# Tuning a nanobody against a Moheibacter NlpE-domain protein

The target is an NlpE N-terminal domain-containing protein from Moheibacter, possibly just one domain of it. The binding site combines hydrophobic strand residues with charged neighbours and loops.

Target sequence: MKILYFMLLLSSISFAQKQISLEEIPQNFDKKVTICDKIYGSYIIKSNGMTLLNVGKSYPDNPLTLAIFEKDLKNFSYIPADFLPEKSFCVTGKLILYKDKPEIILKSEKDIQIIENSQK

Starting nanobody: QVQLVESGGGLVQAGDSLRLSCAASGRTISNDPIGWFRQALGKEREFVAVITGSSGRTYYTDSVKGRFTISRDNAKNTVYLQMNSLKPEDTAVYYCARMEYKYDFDKGEVTSHYYWGQGTQVTVSS

The predicted pose of the binder on its target:
């Protein structure tokens, strides 16, 4: 039993996406990755309703943007633009490059895990 | 519309340098990232490097960082890949691509739409 449980854990780790730091973003475009960091701010684009979340630093110096389509906001139990700033988190998603900026699209709350030890 | 043509491939020895060119015809290639990808025999095509459109930022896969340099010459409408310290593992067909991401706000989807050149073979012996 313990050996089987250990083998299942290894399988879960192998299934988990590669966790990278913000400094490793340039080497991981087009890959599904996990990044853990802090959200420093948010913005909602008036023209299309997208929610943007600034990771690692405040806009415009943020090395990563998380983006949520307006239609996907229903898949969150909170308002991301109001709740997520100042939170520590891990996100899993495909790392893309949009207009010179690294970006991950979130489809639902399951794509982001809040780290409960976040402090004011 | 834009067409991309790669050139500069060839057979070289390990440790040699080679410079690939990605020439665009038609419109300038200034608004979307232009990337280099490679495909070794029996493997999937993999990302090598990208130069962004407006800021000119560059990004590299780990295995080429420090050895390869991507650059752009706007006067010639061409993107280059300078490949130094070549290794046998760099052997592949090299493709340039205009990398475009299309957003569908009604469906909440993003899709990758890459426009590929025909490729140029690079072979690095012993």
């Amino acid at each position: 039993m313990k050996i089987l449980y250990f083998m299942l854990l290894l399988s879960s780790i192998s299934f988990a996406q590669k966790q990278i730091s913000l400094e490793e973003i340039p080497q991981n475009f087009d890959k599904k990755v996990t990044i853990c960091d802090k959200i420093y701010g948010s913005y909602i684009i008036k023209s299309n309703g997208m929610t943007l979340l600034n990771v690692g630093k405040s806009y415009p110096d943020n090395p990563l943007t998380l983006a949520i389509f307006e239609k996907d906001l229903k898949n969150f139990s909170y308002i991301p633009a109001d709740f997520l700033p100042e939170k520590s988190f891990c996100v899993t998603g495909k790392l893309i490059l949009y207009k010179d900026k690294p970006e991950i699209i979130l489809k639902s709350e399951k794509d982001i895990q809040i780290i409960e030890n976040s402090q004011k | 519309q834009v067409q991309l043509v790669e050139s500069g491939g060839g057979l070289v020895q390990a440790g040699d340098s080679l410079r690939l060119s990605c020439a665009a015809s038609g419109r300038t290639i200034s608004n979307d990232p232009i990337g280099w990808f490679r495909q070794a025999l029996g493997k999937e095509r993999e990302f090598v490097a990208v130069i962004t459109g407006s800021s000119g930022r560059t990004y590299y896969t780990d295995s080429v960082k420090g050895r390869f340099t991507i650059s752009r010459d706007n006067a010639k409408n061409t993107v280059y890949l300078q490949m130094n310290s070549l290794k046998p593992e760099d052997t592949a067909v090299y493709y340039c691509a205009r990398m475009e991401y299309k957003y569908d706000f009604d469906k909440g989807e993003v899709t990758s739409h890459y426009y590929w050149g025909q490729g140029t073979q690079v072979t690095v012996s012993s």

All structures and binding outcomes here are computed, not measured. Numbering runs sequentially along each chain rather than following an antibody scheme.

At the start, the binder's CDR2 loop hydrogen-bonds to target D100. Its CDR3 loop covers target F69, I96, Y98 and I105 and hydrogen-bonds to D30, E103 and K107. Every change is made to the binder's running best.

## Step 1: S54R, Y103R and S112H

Our model suggests that S54R, Y103R and S112H greatly hinder recognition of the target. Originally, binder S54 hydrogen-bonds to target D100, and binder Y103 to target E103. The variant cannot be placed reliably, and no single change can be blamed.

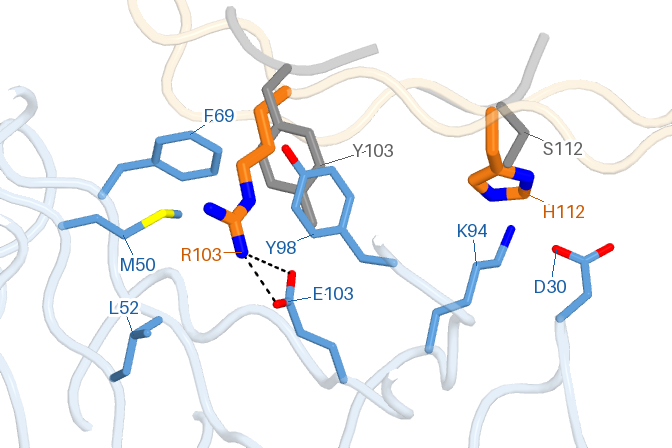
Y103R and S112H near target D30, F69, K94 and E103, with old side chains gray, new ones orange and target residues blue. Here and below, any dashes link polar atoms that lie close in one sampled model; the discussion ignores those that don't recur across predictions.

## Step 2: V110N and Y114K

Following V110N and Y114K, the complex is predicted to be far less stable. The changes remove a valine grazing target F69, I96 and I105 and a tyrosine hydrogen-bonded to target D30. The new contacts are uncertain.

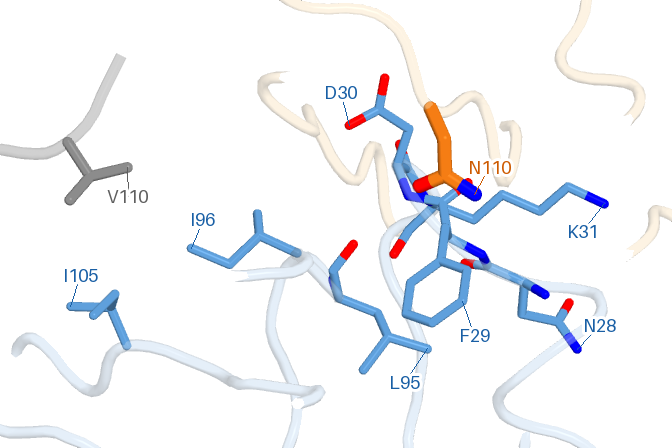
V110N, overlaid on the earlier pose, near target F29, D30, I96 and I105.

## Step 3: S54G, Y103R and S112K

With S54G, Y103R and S112K, the binder is expected to hold the target much less firmly. No dependable pose emerges. As in step 1, positions 54, 103 and 112 change together, so their effects remain entangled.

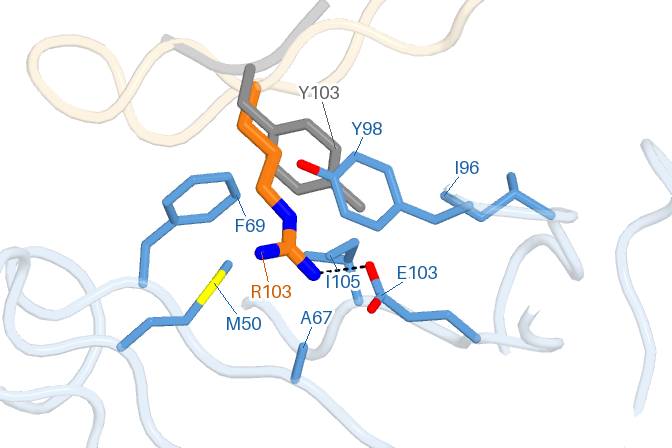
Y103R near target F69, Y98 and E103.

## Step 4: G108D

Once G108D is made, the modelled binder grips far more loosely than the running best. The glycine's backbone hydrogen-bonds to target K107. A side chain may disturb that fit, though no trustworthy pose is available to check.

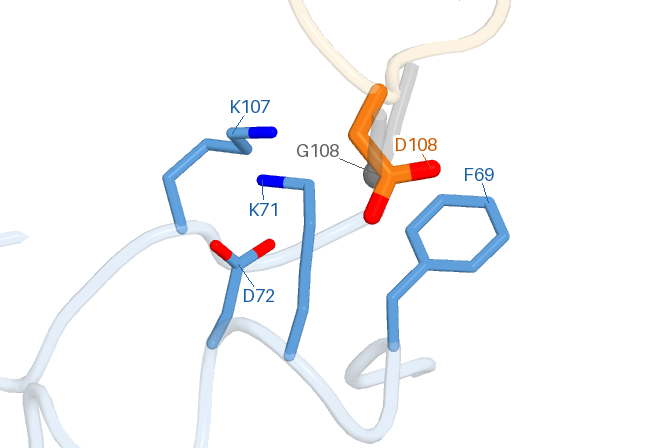
G108D near target K71, D72 and K107.

## Step 5: K107R and V110P

Applied to this binder, K107R and V110P are predicted to be highly detrimental. Both original residues only skim the target, and the variant's placement is uncertain, so contacts do not explain the loss.

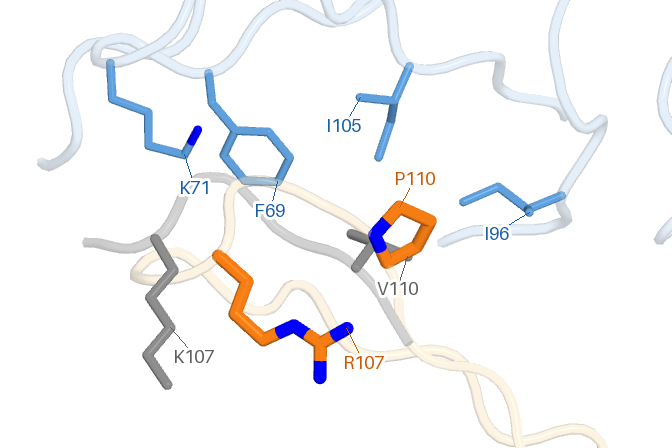
V110P and K107R near target F69, K71, I96 and I105.

## Step 6: P33Y, R57K and Y101D

The variant with P33Y, R57K and Y101D is computed to bind less tightly than the running best. Binder P33 and Y101 originally rest against target L97. Disturbing that hydrophobic contact may be costly, but the new arrangement is unresolved.

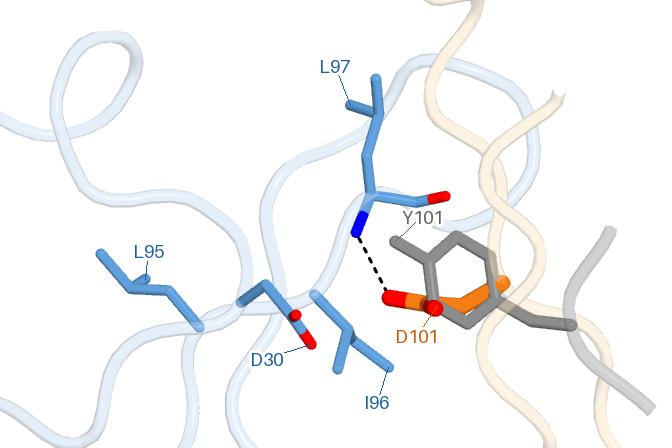
Y101D near target D30, I96 and L97.

## Step 7: G53K and Y114I

Our model suggests that G53K and Y114I leave recognition about the same. Binder positions 53 and 54 each lose a hydrogen bond to target D100, and position 114 loses one to target D30, so these bonds seem dispensable here. The starting design remains the running best.

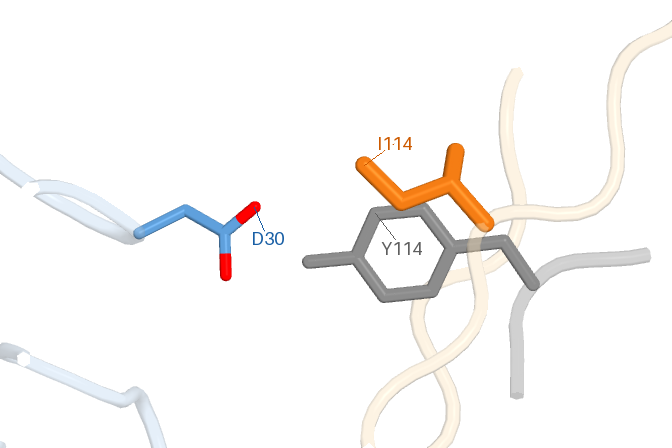
Y114I beside target D30.

## Step 8: Y103R

Following Y103R alone, the complex is predicted to be more stable, and the change is kept. Arginine still lies against target F69 and Y98, exchanges I105 for M50, and turns the hydrogen bond to E103 into a salt bridge. Its long, charge-tipped chain plausibly suits this mixed surface. The losses in steps 1 and 3 therefore probably involve the accompanying changes.

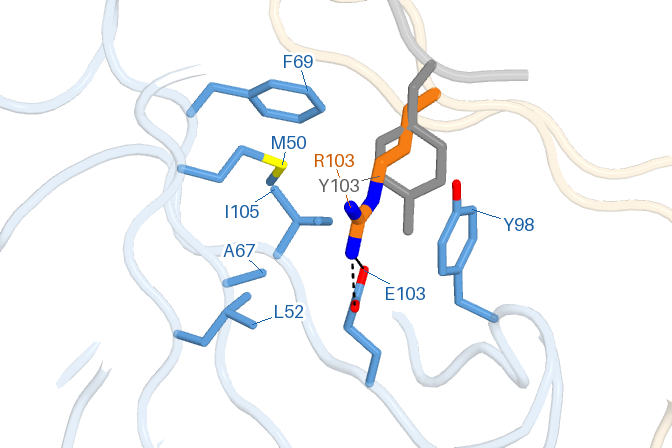
Y103R among target M50, F69, Y98 and E103.

## Step 9: S112K

With S112K, the binder is expected to hold the target less firmly. In the running best, the serine hydrogen-bonds to target D30 and K94. Lysine replaces both bonds with a salt bridge to D30, while binder F47 and V50 lose hydrophobic contacts. These losses apparently outweigh the new charge pair.

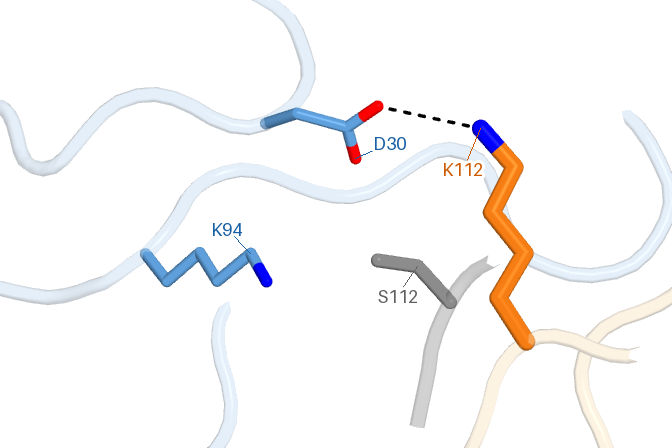
S112K beside target D30 and K94.

## Step 10: P33N, S55K and D106Q

Once P33N, S55K and D106Q are made, the modelled binder grips far more tightly than the running best, and all three carry forward. Position 33 trades contact with target L97 for a hydrogen bond to the K99 backbone. Binder K55 keeps a backbone bond to target D100 but loses serine's side-chain bond, while position 106 stays peripheral. Binder R57 and Y59 also gain contacts with D100. This step cannot apportion the credit.

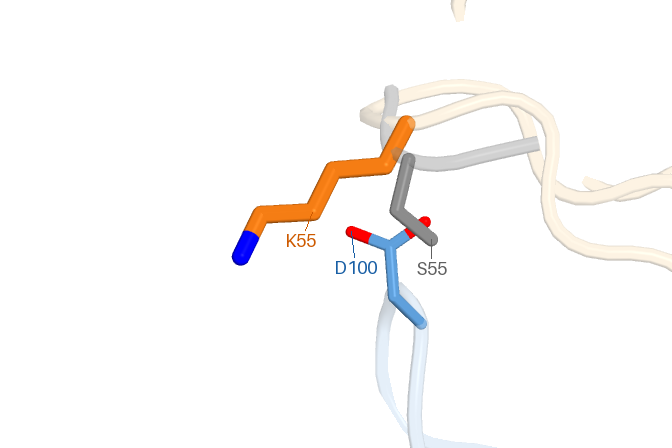
S55K beside target D100.

## Step 11: N33Y and V110L

Applied to this binder, N33Y and V110L are predicted to be strongly detrimental. They remove the amide that bonds to target K99 and enlarge a valine seated on target I96 and I105. Crowding is possible at either site, but there is no reliable pose to show it.

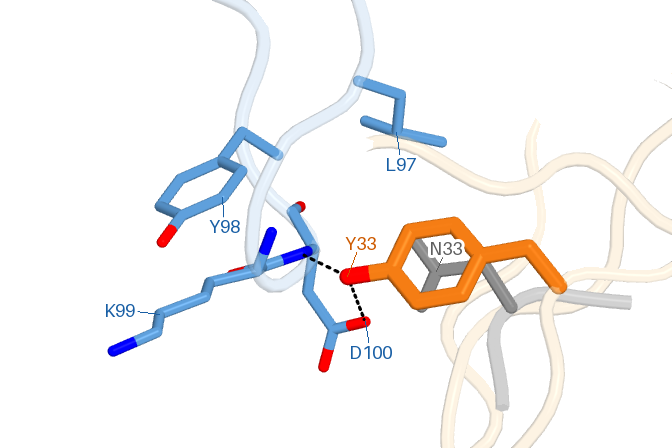
N33Y near target L97, K99 and D100.

## Step 12: V110F

The V110F variant is computed to bind less tightly than the running best. Phenylalanine retains contact with target I96 and I105 and adds K94, so contacts alone do not explain the decline. The larger ring may strain the loop.

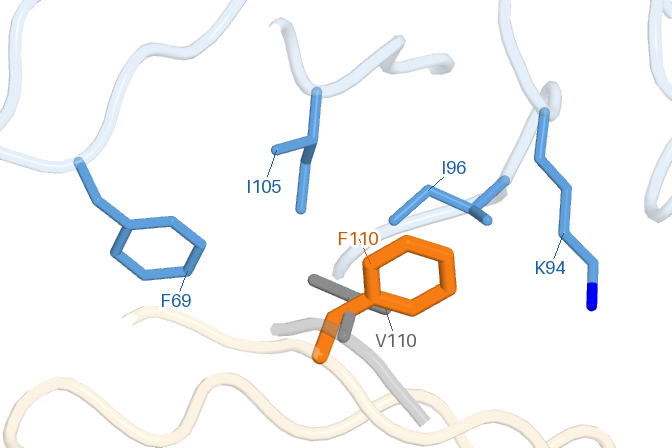
V110F near target K94, I96 and I105.

## Step 13: G108K

Our model suggests that G108K hinders recognition. Lysine preserves the backbone bond to target K107 and touches F69 and K71, but approaches the positively charged target K74. Repulsion may contribute, although the loss with aspartate in step 4 suggests that glycine's size or flexibility matters.

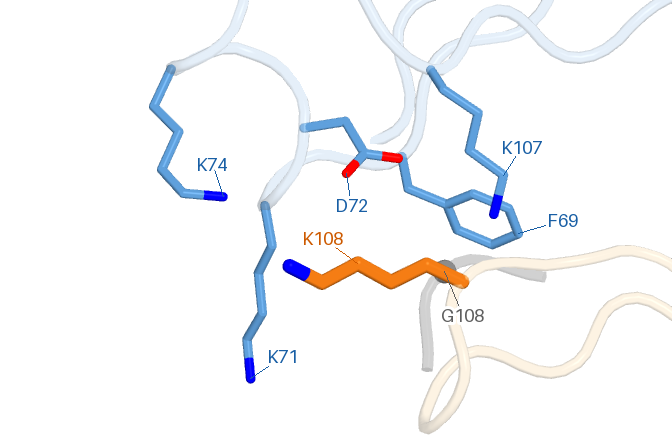
G108K near target F69, K71, K74 and K107.

## Step 14: Y59F, Y101G and Y114F

Following Y59F, Y101G and Y114F, the complex is predicted to be less stable. Position 59 loses its hydrogen bond to the target D100 backbone and its packing with F29 and L97. Glycine at 101 scarcely reaches target I96 and L97, while position 114 still meets target D30. Reduced hydrophobic coverage is a likely cause.

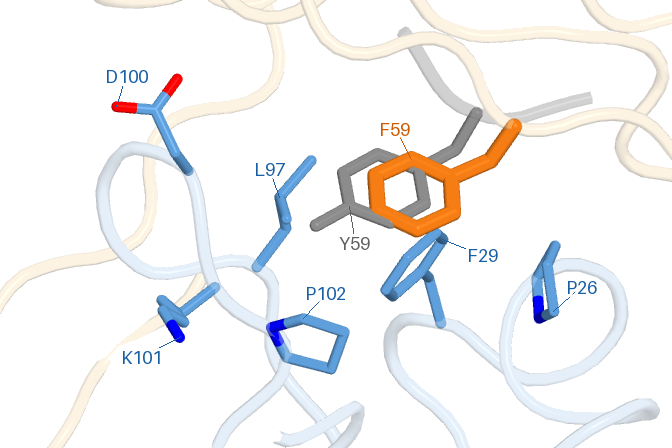
Y59F near target P26, F29, L97 and D100.

## Step 15: N33T

With N33T, the binder is expected to hold the target less firmly. The shorter threonine loses the hydrogen bond to the target K99 backbone, suggesting that asparagine's reach and geometry matter beyond simple polarity.

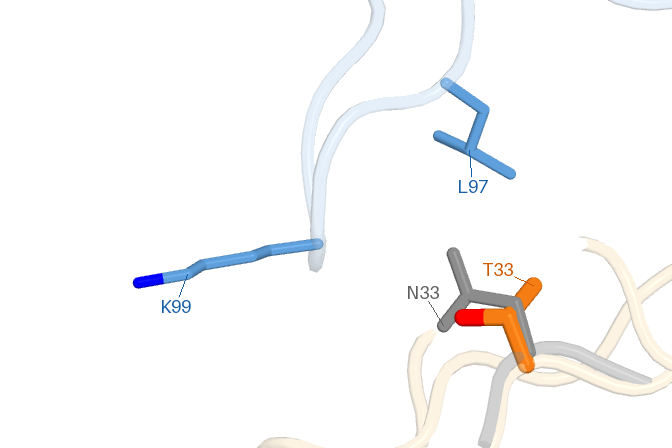
N33T beside target L97 and K99.

## Step 16: K55R and R103F

Once K55R and R103F are made, the modelled binder grips more loosely than the running best. Binder R55 swaps a backbone bond to target D100 for a salt bridge. Binder F103 covers target F69, I96, Y98 and I105 but gives up M50 and the E103 salt bridge. Either change could be responsible.

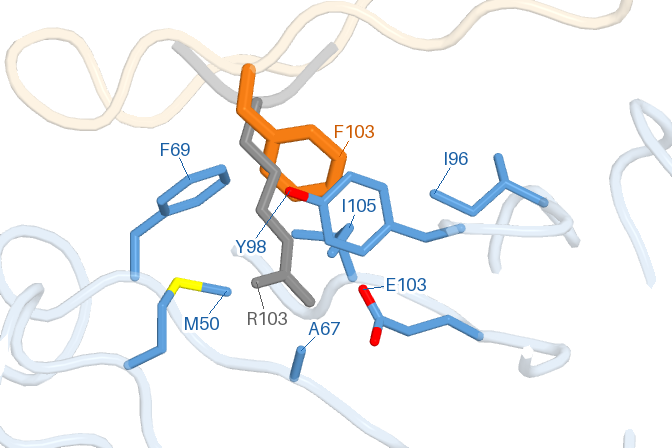
R103F among target F69, I96, Y98 and E103.

## Step 17: R103M and S112K

Applied to this binder, R103M and S112K are predicted to be beneficial, and both are kept. Methionine stays against target F69 and Y98 without the E103 salt bridge. Binder K112 forms a salt bridge with target D30, which also gains hydrogen bonds from binder Y101 and Y114. Since S112K alone was unfavorable in step 9, either its effect depends on context or methionine offsets its cost.

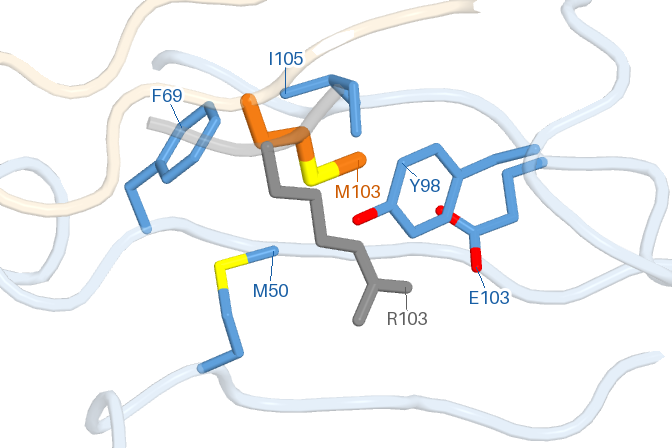
R103M, with the old binder overlaid on the new pose, near target F69, Y98 and E103.

## The resulting design

The overall best comes from step 17. It carries P33N, S55K, Y103M, D106Q and S112K, and is predicted to bind far better than the start, with a confidently modelled interface.

Final sequence: QVQLVESGGGLVQAGDSLRLSCAASGRTISNDNIGWFRQALGKEREFVAVITGSKGRTYYTDSVKGRFTISRDNAKNTVYLQMNSLKPEDTAVYYCARMEYKMDFQKGEVTKHYYWGQGTQVTVSS

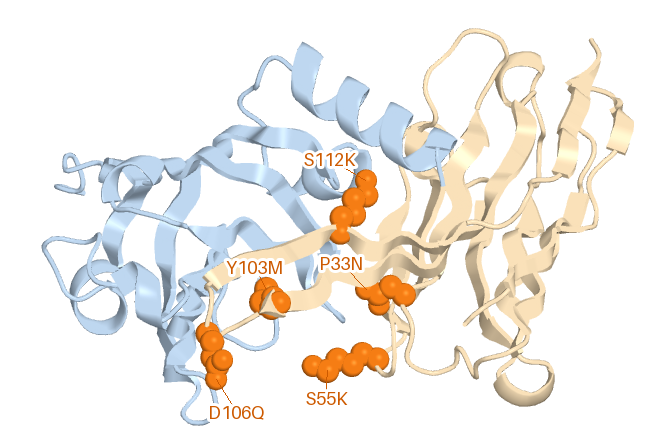
The whole complex, with the target pale blue, the binder pale orange and side chains that differ from the start as orange spheres.

## What this target wants

The predictions favor hydrophobic coverage surrounded by polar anchors. Binder F47 and Y59 cover target P26 and F29, binder V50 and T52 meet target L97, and binder Y101, M103 and F105 span target I96, Y98, F69 and M50. Position 103 appears to suit a long, flexible side chain: arginine, or methionine when paired with K112.

Among the anchors, the predictions favor asparagine at binder position 33, reaching the target K99 backbone. The best design also holds target D100 through binder T52 and K55, and target D30 through binder Y101, K112 and Y114, although Y114 seems replaceable.

The predictions also favor keeping binder G108 and V110, since every variant that replaces either fares worse. They caution against tyrosine at 33 and against replacing S54, Y59 or Y101, though that evidence comes only from combined changes. An extra contact or salt bridge does not by itself ensure better predicted binding.